Scientist: This site on a nucleolar RNA helicase 2-like protein mixes acidic side chains with greasy ones, largely along helices. How can a nanobody cover the hydrocarbon while giving the charges partners?

The target is MQSFPSLPLFDQALVLTPTRELAIQVARDFKDVTKRLSVACFYGGTDYKPQIFSIRSGIDILVGTPGRIRDHLQNQKVDLSQVKHVVLDEVDQMLDMGFADQVEDILGVAYKKGGWSLRSCFGSSFEEQKERMFYFW

The starting nanobody is QVQLVESGGGLVRTGGSLRLSCAASGSTFGVLFMKWYRQAPGLQREWIATIPRTRPPDYASSVEGRFTGSRENEETVYLYLNNLEPEDTAVYYCEVHDLRTGENYWGQGTQVTVSS

The predicted pose of the binder on its target:
């Protein structure tokens, strides 16, 4: 049985959002400002296969909602251990919607051992953080 | 927004044990992980344990098997230090990252001294 390698991404980033609509907008914004980096957007209510194929092909910036991202992590389809930047966009809403367990599971892999950058954003503050991130990527 | 107070440090002989505690207060709703660090004289602060709310703790290799972390409740964690050696002498700190504010908070630390 062949296993597909998880992507070892260059300066990888993960952005979690509470809703699919925000995930789509954030992913679009990243795609608009970079042509060199691969941007993917994963959320619930969509087929798994195209997302698994995207992971296999390589992802530099992964945007998505906590439930679907945790599914891929738990099913060993994505390896988040090399992620350098994690952004929690509208984190108040994610916690209020009951995503705390999913966020903890994801952060336990992506933000472990005290070594990686973690940012939390409220509302429009992510637009400022996104711009700064792009100047260094 | 979040205040942390460590306690339980002290002087102990080689091979002894201590229980450290860290109590968080204030606005703790956005706090998931509670972490332990230590800083020996002249050295950089070293991560030693991460204690999630419901998942098993993670440990640095230097303390795995000797130190055990546990979560008393959402605001309090313990770190059991067993089979202590002089190299474990340090100020022990707890740290949280508050997801709601994006800020890191540290306690003042508690001194652990291991004599031969």

Colleague: All structures here are modeled, so every effect on binding is a prediction. Numbering runs sequentially along each chain. Initially, the binder's R53, R55 and R100 form salt bridges with the target's D101, D105 and D92, while hydrophobic residues from CDR1 and CDR3 supply packing.

Scientist: The binder's L99, in CDR3, packs against the target's L88 and L107, with a backbone hydrogen bond to S120. Which way does L99T shift affinity?

Colleague: Downward, by prediction, and no reliable pose emerges. Threonine may be too short and polar for that greasy patch.

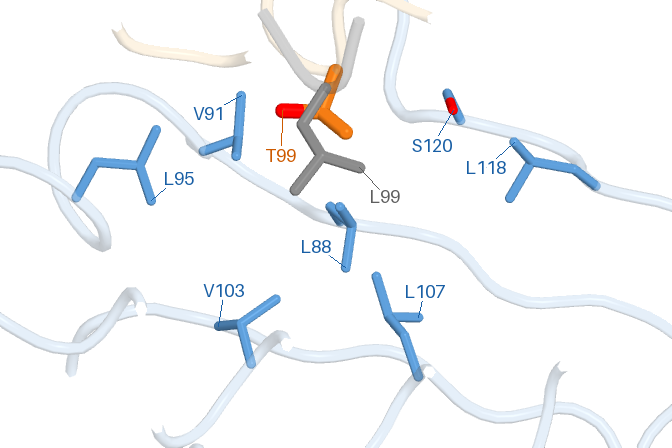
L99T near the target's L88, L107 and S120, with the old side chain gray, the new one orange and target residues blue. Only one of the repeated predictions is pictured each time, with dashes for its possible hydrogen bonds; the description keeps to bonds found in a majority of the models.

Scientist: L99K/R100N replaces that leucine and the arginine paired with the target's D92. Would I regret ordering it?

Colleague: Probably; predicted binding worsens, and the pose is uncertain. Putting charge among leucines could hurt, as could losing the salt bridge, but this variant cannot separate them.

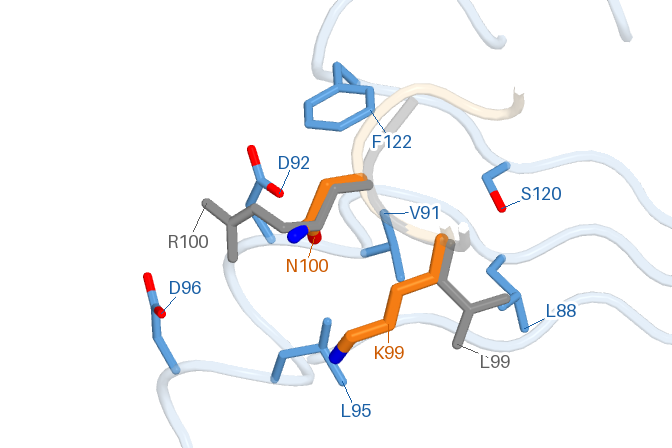
L99K/R100N laid onto the earlier pose, near the target's L88, D92 and L95.

Scientist: In CDR1, L32 rests on the target's E104, and F33 on E104, L107 and G108. True or false: L32T/F33Y/L99Y boosts affinity.

Colleague: False; computed affinity falls, without a dependable pose. Each hydrophobic side chain gives way to one bearing a hydroxyl, which may be costly to bury, though no single mutation can be blamed.

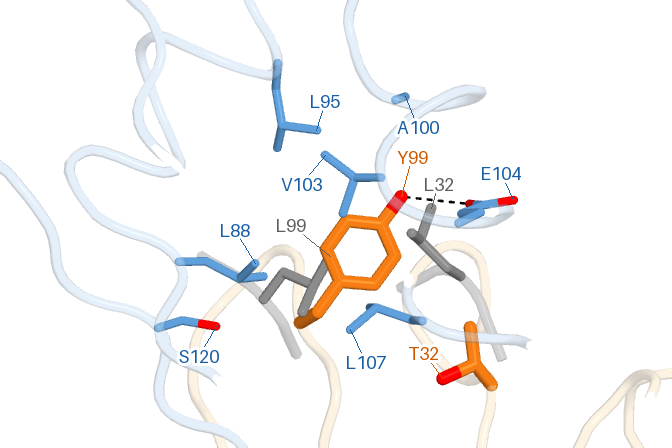
L99Y and L32T near the target's L88, E104 and L107.

Scientist: The binder's F29 lies on the target's L95, and its K35 grazes Y111 and G114. Does F29I/K35R enhance affinity?

Colleague: No, the prediction is comparable. R35 packs against the target's Y111, but I29 only brushes L95, and the binder's R100 loses its salt bridge. Gains and losses may cancel.

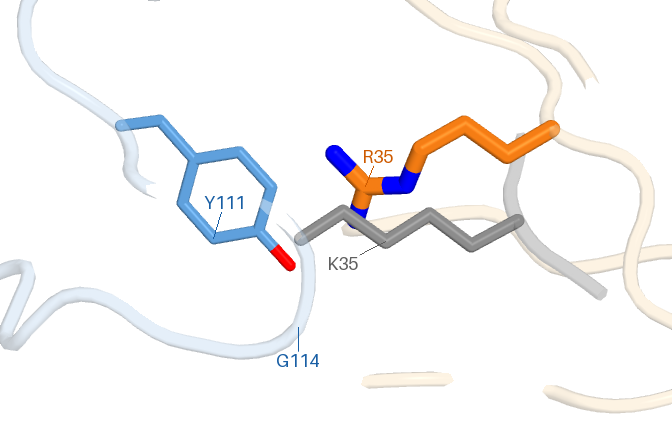
K35R beside the target's Y111 and G114.

Scientist: Should I prioritize L32I, at the leucine touching the target's E104?

Colleague: Not in this design; predicted binding falls, and the pose is unresolved. Isoleucine branches closer to the backbone, but the contacts offer no explanation.

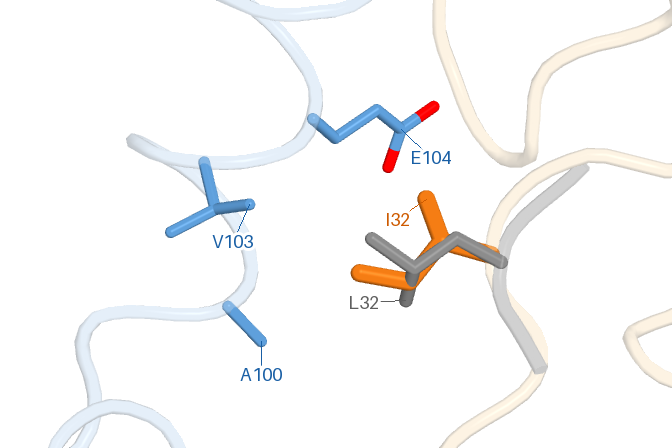
L32I near the target's A100, V103 and E104.

Scientist: R100Y replaces the arginine that packs and pairs with the target's D92. Is it a weaker or stronger partner?

Colleague: Neither, in the model. Y100 packs on the target's F122 instead. The binder's K35 and T50 gain hydrogen bonds to the target backbone and its Y37 meets G114, while its R55 and L99 lose some packing. The new contacts may offset the lost bridge.

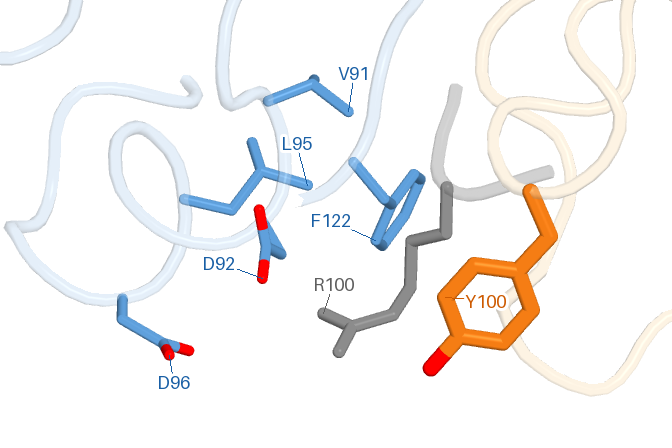
R100Y near the target's D92, L95 and F122.

Scientist: F33K/R55Y changes the ring over the target's L107 and G108, and the CDR2 arginine paired with D105. Where does affinity go?

Colleague: It is predicted to drop, with no trustworthy pose. The variant gives up both aromatic packing and a charge pair, and either could matter.

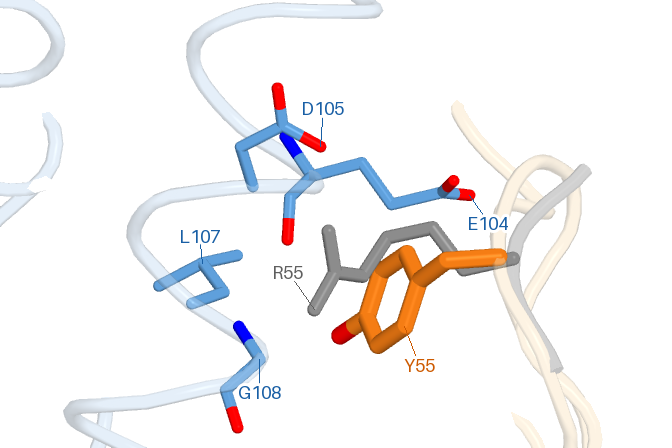
R55Y laid onto the earlier pose, near the target's E104 and D105.

Scientist: F29K/T54S/L99I alters the contact with the target's L95, a CDR2 hydrogen bond to E104, and the packing on L88 and L107. Would I regret making it?

Colleague: No, modeled binding improves, and this becomes the best design so far. K29 still lies against the target's L95 and adds a salt bridge to D96, as suits a hydrocarbon stem with a charged tip. S54 keeps a hydrogen bond to E104 and adds one involving backbone. I99 packs on L88, V91 and L95, staying hydrophobic where T, K and Y brought polarity. Any of the three could contribute.

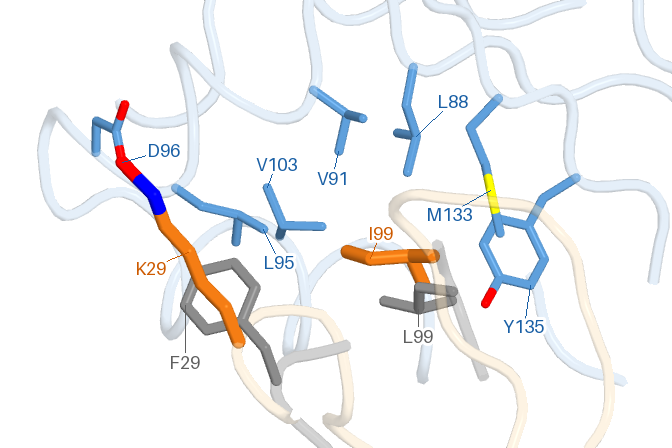
L99I and F29K near the target's L88, V91, L95 and D96.

Scientist: Now the binder's G30 skims the target's L95, F33 covers E104, L107, G108 and Y111, and T101 grazes F122 and M133. True or false: adding G30S/F33Q/T101E raises affinity.

Colleague: False; predicted affinity falls sharply, and no pose is convincing. Losing the ring is a plausible cause, though adding a carboxylate near an acidic site or replacing a flexible glycine might also hurt.

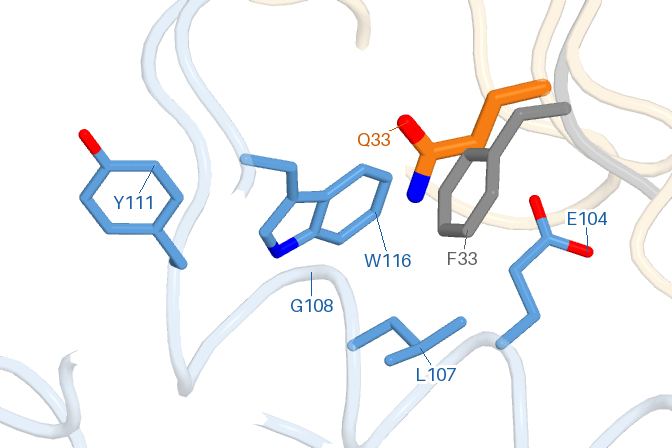
F33Q near the target's E104, L107, G108 and Y111.

Scientist: The binder's H97, in CDR3, packs against the target's L118. Does H97F bind more tightly than the best design so far?

Colleague: Yes, by prediction, so it is carried forward. F97 still meets L118, and a nonpolar ring probably suits leucine better. The pose also shifts: the binder's F33 gains a backbone hydrogen bond to the target's E104, R53 adds packing on A100 and D101, and S54 loses its hydrogen bonds to E104. The mutation earns the credit, but its effect may not be purely local.

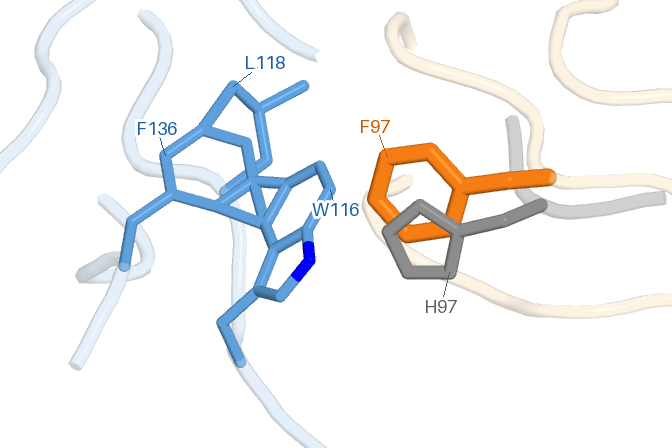
H97F near the target's W116, L118 and F136, with the old binder laid onto the new pose.

Scientist: The binder's T101 and G102, in CDR3, have no lasting contact with the target. Should T101S/G102L be a priority?

Colleague: Yes, computed binding rises, and both mutations stay. L102 joins F97 against the target's L118, while S101 still makes no stable contact. Added hydrophobic coverage is the likely reason, although neither mutation appears alone.

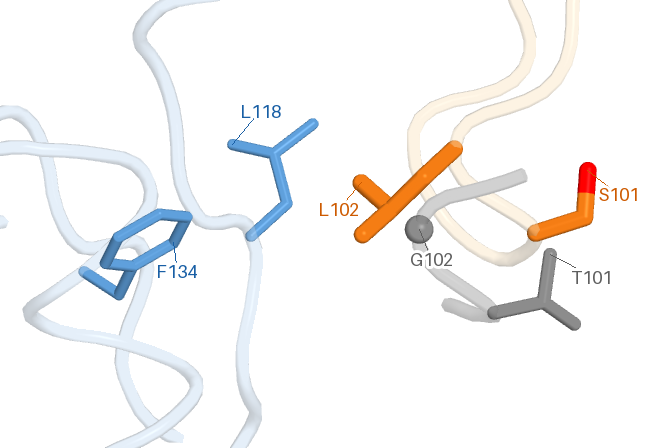
G102L and T101S near the target's L118 and F134.

Scientist: L32I/N104D changes the leucine on the target's E104 and the binder's own N104, a CDR3 residue with no regular partner. Weaker or stronger?

Colleague: Apparently neither, so the best design so far stands. I32 keeps the packing, and the binder's D104 forms a salt bridge with the target's K113, without a predicted gain. Such a pair may barely repay the water it displaces.

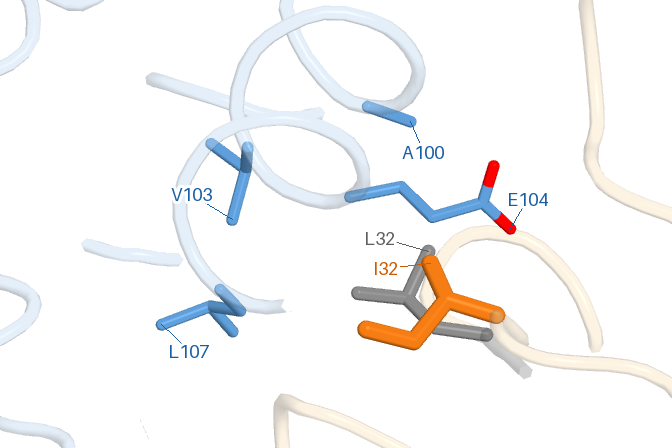
L32I near the target's V103, E104 and L107.

Scientist: L32I/D58E/N104D also lengthens the binder's D58, in CDR2, which has no consistent target contact. Which way does affinity move?

Colleague: Neither way, in the prediction. I32 and D104 behave as before, E58 finds no partner, and the binder's R55 loses packing on the target's D105. Position 58 seems to contribute little.

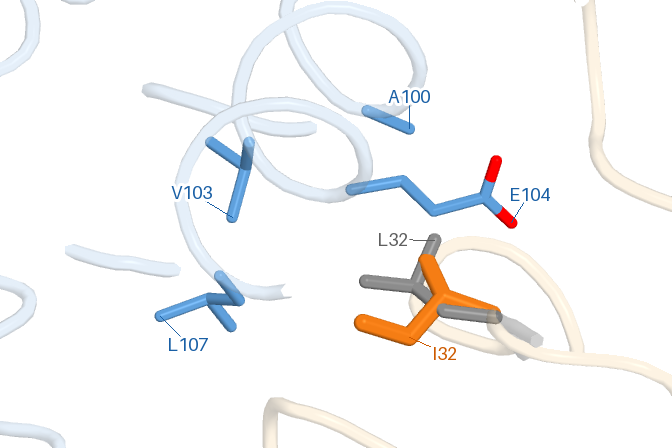
L32I beside the target's A100, V103 and E104.

Scientist: What about L32I alone on the current design, again at the contact with the target's E104? Would I regret that order?

Colleague: Not really; modeled binding is about unchanged, and the leucine stays. I32 packs on E104, while the binder's R55 again loses packing on D105. This mutation was unfavorable in the starting design, so perhaps the improved interface accommodates it better.

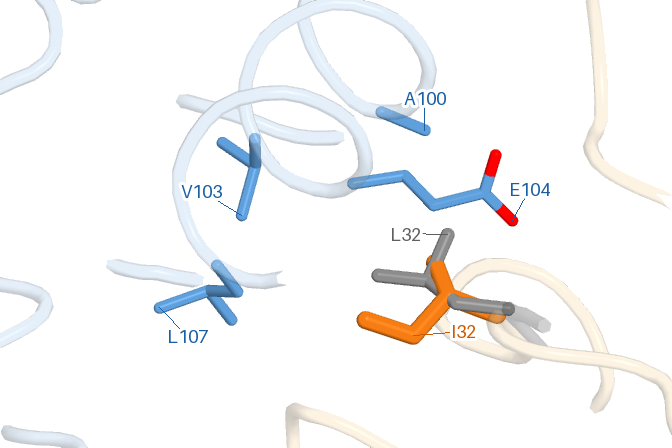
L32I with the target's A100, V103, E104 and L107.

Scientist: The binder's G30 and P52 lightly touch the target's L95 and E104, respectively, while F33 covers E104, L107 and G108. True or false: G30S/F33M/P52R strengthens binding.

Colleague: False; predicted affinity drops steeply. M33 keeps the backbone hydrogen bond and the L107 contact, but no longer packs on E104 or G108. S30 and R52 remain marginal contacts. The binder's L32 gains the target's V103, while R100 loses L95. A flexible chain may cover the helix less well than a ring, though losing glycine or proline could also disturb the loops.

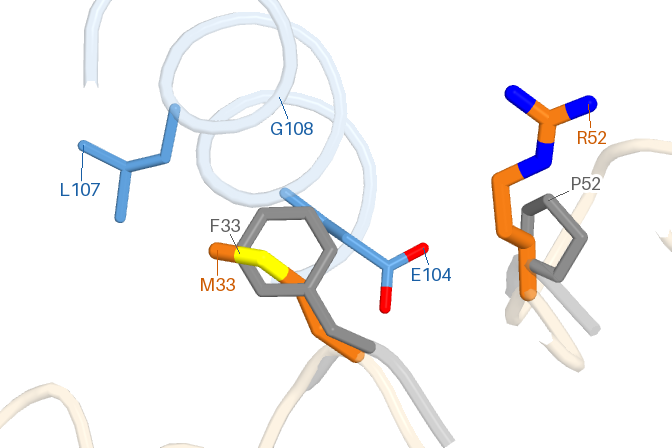
F33M and P52R near the target's E104, L107 and G108.

Scientist: Which design is best overall?

Colleague: The one carrying F29K/T54S/H97F/L99I/T101S/G102L. It is predicted to bind far better than the start, with a confidently modeled interface.

Its sequence is QVQLVESGGGLVRTGGSLRLSCAASGSTKGVLFMKWYRQAPGLQREWIATIPRSRPPDYASSVEGRFTGSRENEETVYLYLNNLEPEDTAVYYCEVFDIRSLENYWGQGTQVTVSS

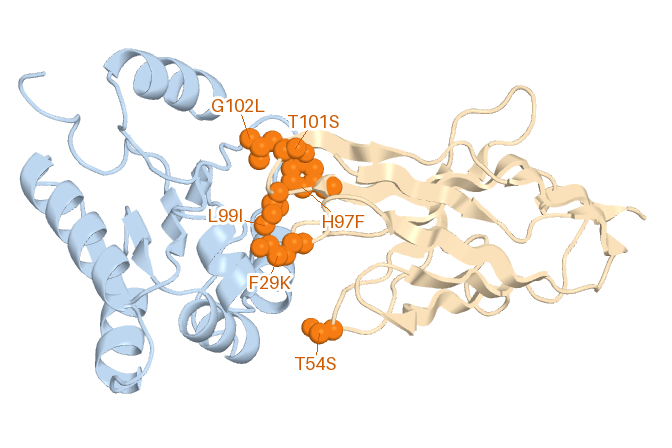
The final complex, with the target pale blue, the binder pale orange and side chains differing from the start as orange spheres.

Scientist: So what does this target want from a binder?

Colleague: The predictions favor hydrophobic packing bordered by positive charge. On the binder, that means F33 over the target's L107 and G108, L32 against E104, an aliphatic residue such as I99 against L88, V91 and L95, and F97 and L102 on L118. Around these, the binder's K29, R53, R55 and R100 pair with the target's D96, D101, D105 and D92, although tyrosine is tolerated at 100.

They argue against polar or charged residues at binder position 99 and against replacing F33, though every F33 replacement came with other mutations. An extra salt bridge, like that from the binder's D104, need not improve predicted binding.